# Shaping a minibinder against a RidA family protein

The target is a RidA family protein from Alphaproteobacteria.

Target sequence: MLKSITASDILAPFSAYSHGVVVPENSRLLFCSGQLGIAPDGMVPEGCAAQARLCFANIEAVLREAGMSLSNIVRINAFVTAREHLAPYMDVRNALFPAPYPASTLMIVSGFSRPEFVVEVEAVAAGPA

Starting binder sequence: MIKTYEFNGKKVKVEVSDDAISDDAVVDKKKGKYLVVAQTKKGKLVVVIFDKDGKIVYRRESN

Modelled complex:
């Protein structure tokens, strides 16, 4: 069982994330490559929220190939291209993950391989061996 | 529940397992395809692609 960590002597989490997550001994790990907001047929929807939903849907497809689900995610790294994308991204993430939350990093970056992409998400998942 | 979407003058229906809290749509103007990406109240993700005739050619709902 994953163990969510909150350190009592630093600023408490102010969004849907944990300070850390401890993975049980002898767990198998899945490192998902970063996913962009692109549909299986190459369509890229306009807007960060739609792209973020595709990022997580693509990640879920990868998880399923390993017999895992979104509930196995222990860490999320997310990258957006502008400050205005922070809130729409977080709305998508927060609706997908109940407590205890994954560990999370969210950064603003200058861009991705194509200018229409505004968000990329990568994940680490853990499950029983 | 069933959500109805309209594009290119056609109505298409998508069954989702619970209430949708958001959805987004885009039309691929080169081929007239229509993409729906929905997120449900129970944290499920639904991706559906329709062809120009309103037929579903791809559907995935997360577990």
């Amino acid at each position: 069982m994953l163990k969510s960590i909150t350190a009592s002597d630093i600023l408490a989490p102010f969004s849907a994330y944990s300070h850390g997550v401890v993975v049980p001994e002898n767990s198998r790990l899945l490192f998902c490559s970063g996913q962009l907001g692109i549909a299986p047929d190459g369509m890229v929807p306009e807007g960060c929220a739609a792209q973020a939903r595709l990022c997580f849907a693509n990640i879920e497809a990868v998880l399923r190939e390993a017999g895992m689900s979104l509930s196995n995610i222990v860490r999320i790294n997310a990258f957006v291209t502008a400050r205005e994308h922070l809130a729409p991204y977080m709305d998508v993430r927060n609706a997908l993950f109940p407590a205890p939350y994954p560990a999370s990093t969210l950064m603003i970056v200058s861009g991705f391989s194509r200018p229409e992409f505004v968000v990329e998400v990568e994940a680490v998942a853990a499950g029983p061996a | 529940m069933i959500k109805t979407y309209e594009f290119n003058g056609k109505k298409v229906k998508v069954e989702v397992s619970d209430d949708a809290i958001s959805d987004d749509a885009v039309v691929d103007k080169k081929k007239g395809k229509y993409l729906v990406v929905a997120q449900t109240k129970k944290g499920k993700l639904v991706v559906v692609i329709f062809d120009k005739d309103g037929k579903i050619v791809y559907r995935r709902e997360s577990n």

Every structure and binding outcome here is a computational prediction, and none comes from an experiment.

## The middle of the binder's sheet

The first mutant changes binder Leu35 to Val and Glu61 to Asp, and its predicted affinity falls. Leu35 rests against target Ala39, Met43 and Pro45, while the backbone of binder Glu61 hydrogen-bonds to target Arg64. Valine may be too short to reach that loop, though the mutant has no reliable bound structure to check.

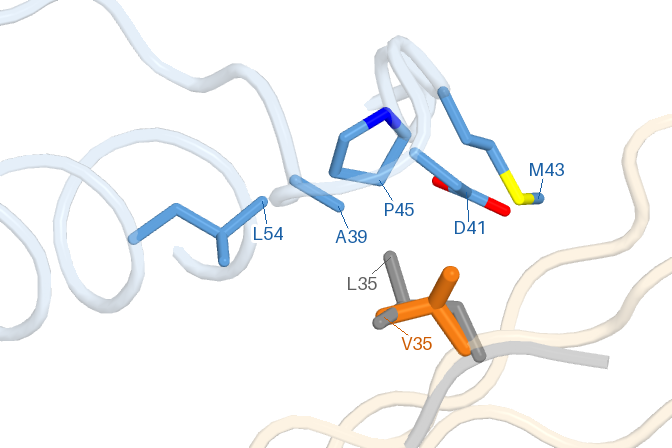
Binder Leu35 to Val near target Ala39, Met43 and Pro45, with the old side chain gray, the new one orange and target residues blue. Only one of the repeated predictions is pictured each time, with dashes for its possible hydrogen bonds; a bond that most other predictions lack is treated as absent in the text.

With Val26 to Met, Val37 to Glu and Leu45 to Trp in the starting binder, predicted binding goes down. Val37 and Leu45 lie on the target helix carrying Arg53 and Leu54. The new arrangement is uncertain, but burying a charge or a bulky ring there could be costly.

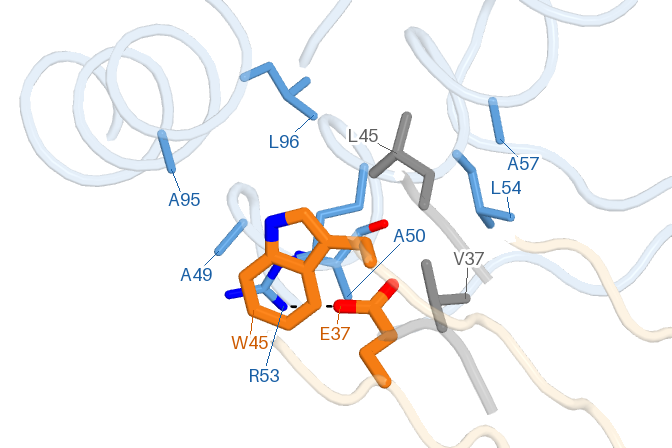
Binder Leu45 to Trp and Val37 to Glu, near target Arg53, Leu54 and Leu96.

Applied to the starting binder, Leu35 to Ala, Tyr58 to Trp and Asn63 to Gln are predicted to harm binding. The original residues meet the target around Met43, Pro40 and Arg64, respectively. No dependable complex emerges, and the loss of leucine's nonpolar bulk is one possible cause.

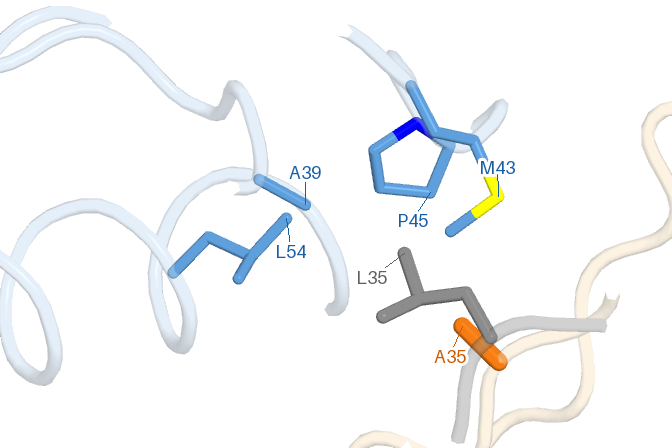
Binder Leu35 to Ala, near target Ala39, Met43 and Pro45.

## The binder's tail and strands

If Ser62 to Thr and Asn63 to Gln are introduced, binding is expected to improve. Thr62 stays against target Glu60, while Gln63 leans on target Arg64 in place of a hydrogen bond. Binder Arg60 gains a hydrogen bond to the backbone of target Ala57, so the tail may help by reseating its neighbor. This becomes the working design.

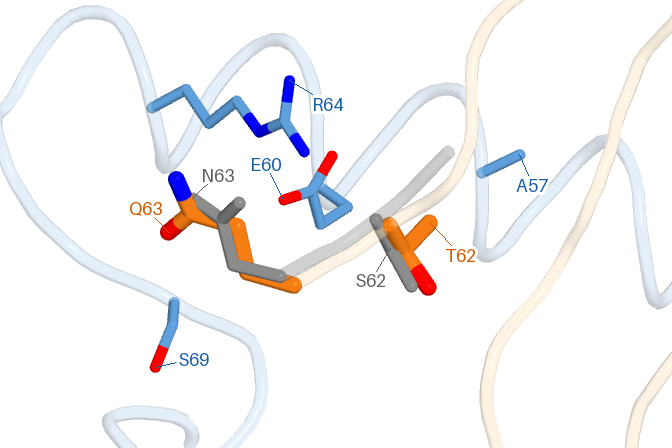
Binder Ser62 to Thr and Asn63 to Gln, near target Glu60 and Arg64.

A mutant with Lys33 to Tyr and Leu35 to Ala is modelled to associate far less readily than the working design. Both original side chains touch target Met43. The mutant cannot be placed with confidence, but alanine would plausibly leave that greasy residue poorly covered.

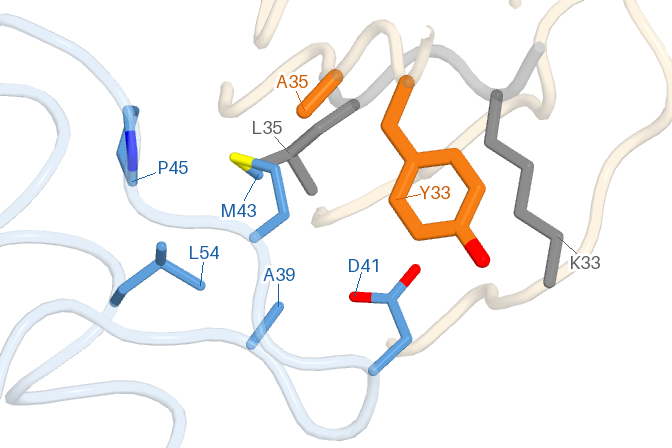
Binder Leu35 to Ala and Lys33 to Tyr, near target Asp41, Met43 and Pro45.

Changing Arg60 to Trp and Thr62 to Tyr is expected to weaken binding sharply. Binder Arg60 forms a salt bridge with target Glu60, which binder Thr62 also touches. Two large rings cannot supply that charge and may crowd the helix, although their placement is unresolved.

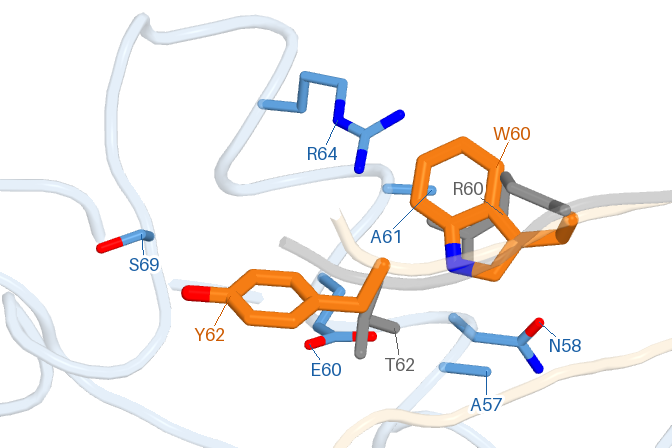
Binder Arg60 to Trp and Thr62 to Tyr, near target Glu60, Ala61 and Arg64.

The binder next takes Ala25 to Glu, Ala38 to Glu and Arg60 to Leu, and its computed affinity falls. The alanines only graze the target. There is no trustworthy new structure, but leucine cannot reproduce arginine's salt bridge or side-chain hydrogen bond, which may contribute.

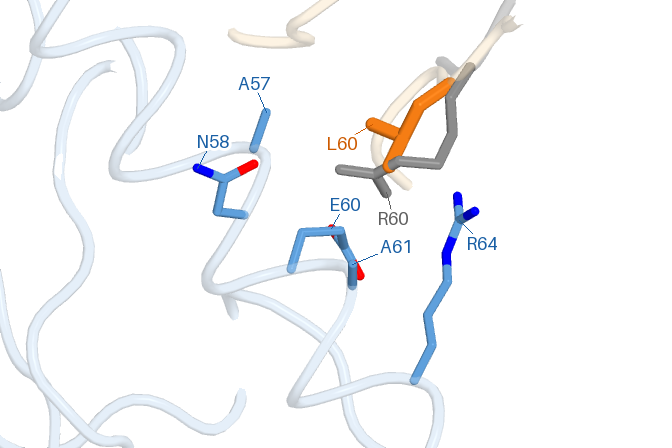
Binder Arg60 to Leu, near target Ala57, Glu60 and Arg64.

For Ala25 to Ile with Leu35 to Ala, predicted binding drops steeply. Binder Ala25 sits at the fringe near target Ala50, and the mutant finds no convincing fit. Shortening Leu35 is again a suspect, though it never occurs alone.

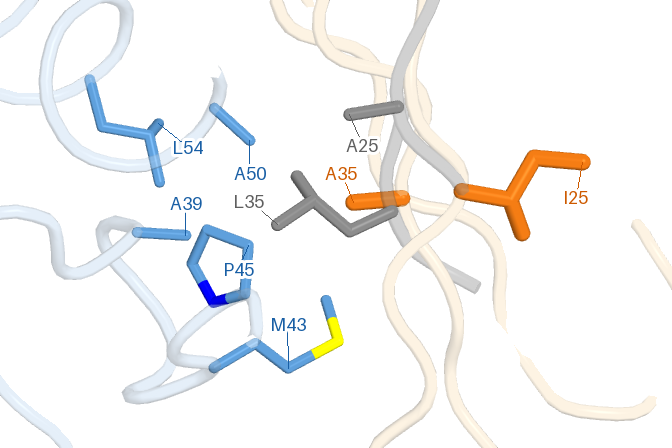
Binder Leu35 to Ala and Ala25 to Ile, near target Met43, Pro45 and Ala50.

## Against the target's helices

Together, Ala38 to Ile, Leu45 to Ile and Arg60 to Tyr are predicted to benefit binding. Ile38 remains peripheral, and Ile45 keeps contact with target Arg53 and Leu96. Tyr60 gives up the salt bridge but lies across target Ala57, Ala61 and Arg64, hydrogen-bonding to target Glu60, Arg64 and the Ala61 backbone. That blend of ring packing and polar contact may explain the gain, though no change is isolated. All three enter the working design.

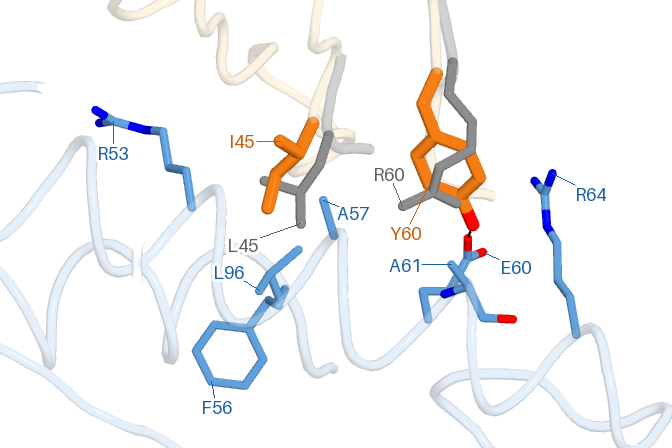
Binder Arg60 to Tyr and Leu45 to Ile, near target Arg53, Glu60, Arg64 and Leu96.

If Gln39 to Tyr and Ile45 to Phe are added, binding is predicted to weaken greatly. Binder Gln39 hydrogen-bonds to target Arg53 and the backbone of target Val92, close to where binder Ile45 sits. Two aromatic rings may overfill this space, but the modelled complex is too uncertain to tell.

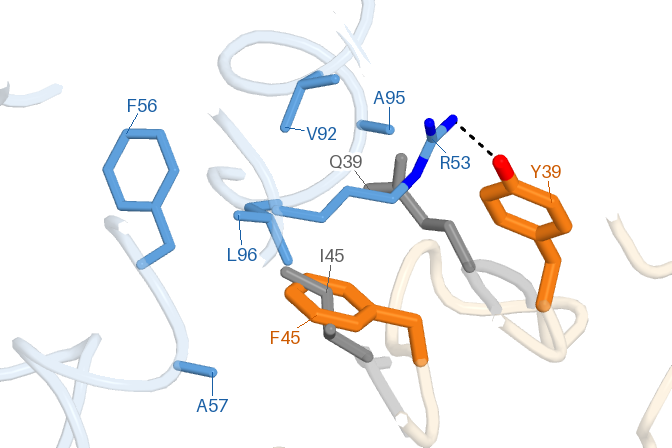
Binder Ile45 to Phe and Gln39 to Tyr, near target Arg53, Val92 and Leu96.

## The target loop around Met43

The mutant carrying Val26 to Arg, Leu35 to Val and Ile49 to Ser is expected to associate much less readily. The original residues form a nonpolar cover over target Ala39, Asp41, Met43 and Pro45. Smaller or more polar replacements probably erode it, though no clear binding mode emerges.

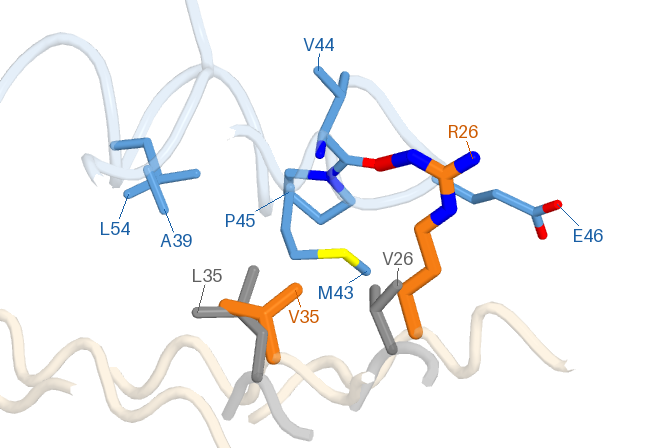
Binder Val26 to Arg and Leu35 to Val, near target Met43 and Pro45.

Changing Val26 to Tyr, Lys33 to Arg and Tyr34 to Leu is expected to improve binding greatly. Where valine reaches only target Pro45, Tyr26 also spreads over Met43 and Val44. Lys33 by now only brushes the loop, whereas Arg33 forms a salt bridge with target Asp41 and presses on Met43. Leu34 stays marginal, while binder Lys31 gains contact with the loop. Broader coverage and a matched charge are likely reasons, and all three changes are kept.

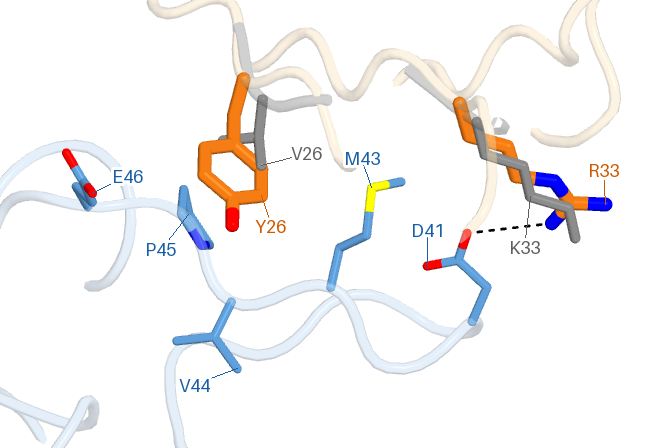
Binder Val26 to Tyr and Lys33 to Arg, near target Asp41, Met43, Val44 and Pro45.

## The binder's sixth strand

The binder is modified through Tyr60 to Lys and Glu61 to Asp, and its predicted affinity holds about steady. Lys60 trades tyrosine's hydrogen bonds for a salt bridge with target Glu60, perhaps an even exchange despite the nearby positive charge of target Arg64. Asp61 preserves the backbone hydrogen bond to that arginine. Neither change is kept.

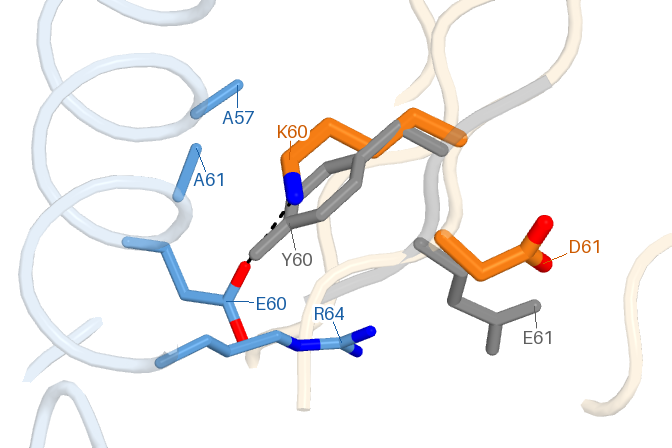
Binder Tyr60 to Lys and Glu61 to Asp, near target Glu60 and Arg64.

With Ser22 to Ala and Tyr58 to Phe, computed binding goes up. Phe58 rests on target Pro40 just as tyrosine does, while target Arg53 loses its hydrogen bond to binder Ser22 and its salt bridge to binder Asp24. The contacts do not explain the gain. Both changes join the working design.

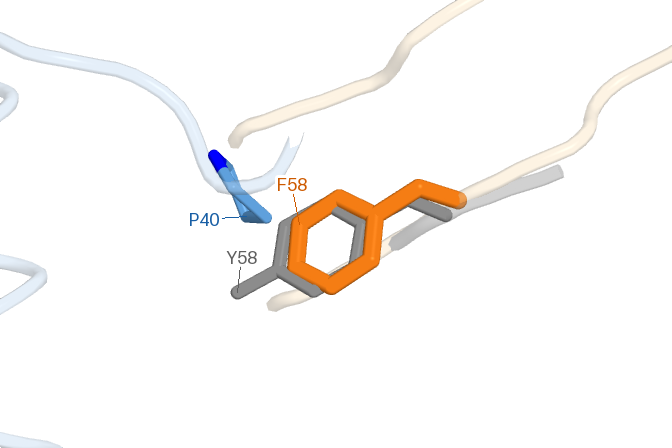
Binder Tyr58 to Phe, near target Pro40.

## Binder position 45 and the rim

Applied to this binder, Asp24 to Tyr, Leu34 to Met and Ile45 to Val are predicted to be strongly detrimental. Val45 touches target Ala57 in place of Phe56, and binder Tyr26 loses target Val44. Tyr24 adds contacts with target Pro45 and the Glu46 backbone, while Met34 stays marginal. The lost packing may outweigh those additions.

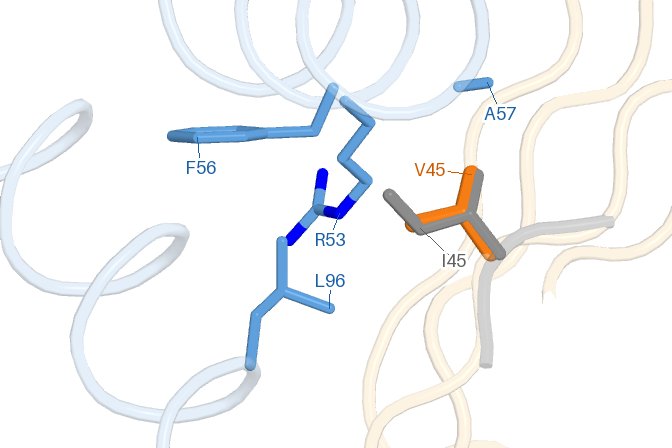
Binder Ile45 to Val, near target Arg53, Phe56, Ala57 and Leu96.

If Ala22 to Ile, Arg33 to Tyr and Ile45 to Val are made instead, binding is expected to weaken markedly. The resulting structure is unreliable, but tyrosine cannot keep the salt bridge to target Asp41, and valine again offers less reach toward target Phe56.

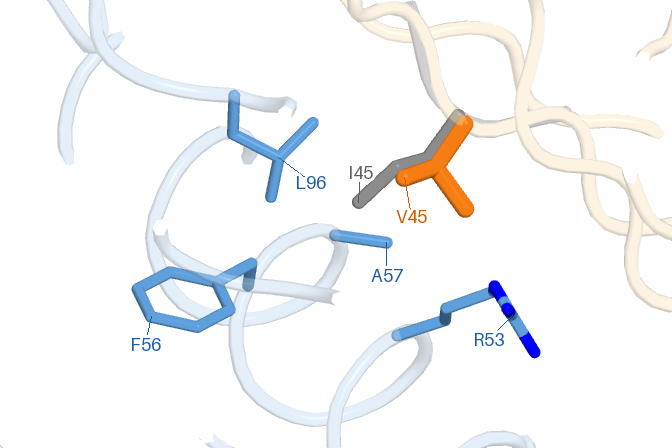
Binder Ile45 to Val, with target Arg53, Phe56 and Leu96 around it.

## Opposite target Glu60 and Arg64

A mutant with Ile49 to Gly, Phe58 to Tyr and Tyr60 to Glu is modelled to associate far less readily. Glycine gives up isoleucine's hold on target Asp41 and Met43, although Tyr58 adds a hydrogen bond to that aspartate. The new glutamate pairs with target Arg64 but loses tyrosine's packing and hydrogen bonds. The added polar contacts apparently cannot compensate.

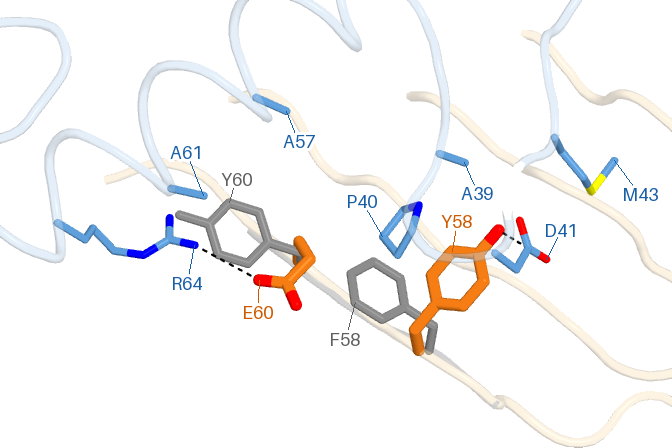
Binder Tyr60 to Glu and Phe58 to Tyr, near target Pro40, Asp41, Ala61 and Arg64.

Changing Asp28 to Thr and Tyr60 to Glu is expected to weaken binding severely. Thr28 still touches target Met43, but binder Lys31 loses its grip on that loop. The glutamate again bridges to target Arg64 at the expense of tyrosine's contacts, and target Glu60 may repel it. Either site could account for the drop.

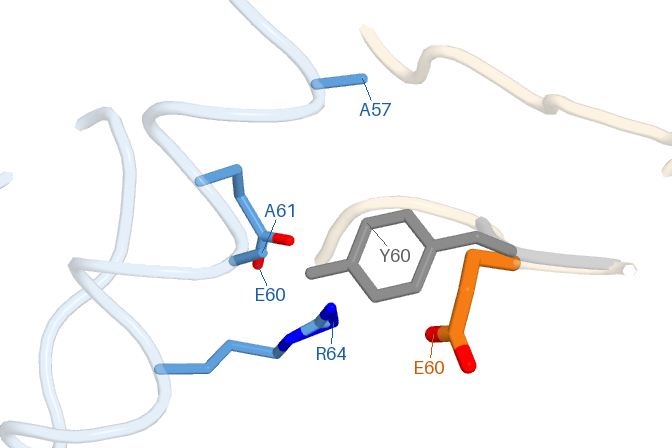
Binder Tyr60 to Glu, near target Glu60, Ala61 and Arg64.

## The whole interface

The best design is the mutant that adds Ser22 to Ala and Tyr58 to Phe, and it is predicted to bind far better than the start, with a confidently modelled interface. It also inherits Tyr26, Arg33, Leu34, Ile38, Ile45, Tyr60, Thr62 and Gln63.

Final binder sequence: MIKTYEFNGKKVKVEVSDDAIADDAYVDKKKGRLLVVIQTKKGKIVVVIFDKDGKIVFRYETQ

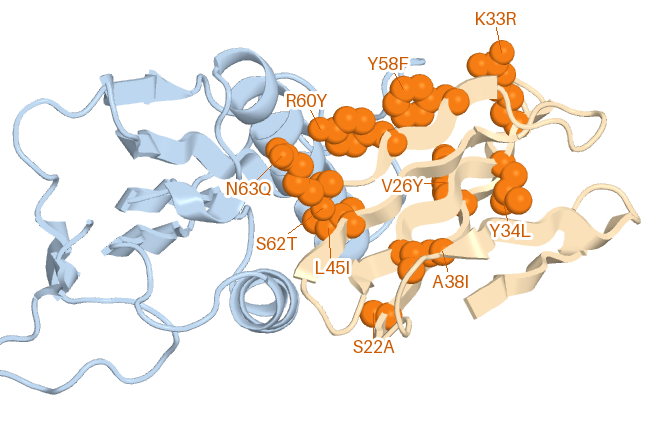
The whole final complex, with the target pale blue, the binder pale orange and side chains that differ from the start as orange spheres.

Because changes always come in groups, preferences at single positions remain inferences. Over the target loop from Ala39 to Pro45, the predictions favor broad nonpolar coverage from binder Tyr26, Leu35, Ile49 and Phe58, with Arg33 and Lys31 meeting target Asp41.

Against the helices, they favor aliphatic side chains at binder positions 37, 45 and 47, with leucine or isoleucine at 45, and Gln39 to supply hydrogen bonds. Binder position 60 does well with a partner for target Glu60, either tyrosine or, alongside binder Asp61, lysine. Thr62 and Gln63 suit the tail.

The predictions argue against shrinking binder positions 35, 45 or 49, putting large rings at 39 or 45, and placing glutamate at 37 or 60. They favor a salt bridge that comes with added packing over one gained at its expense.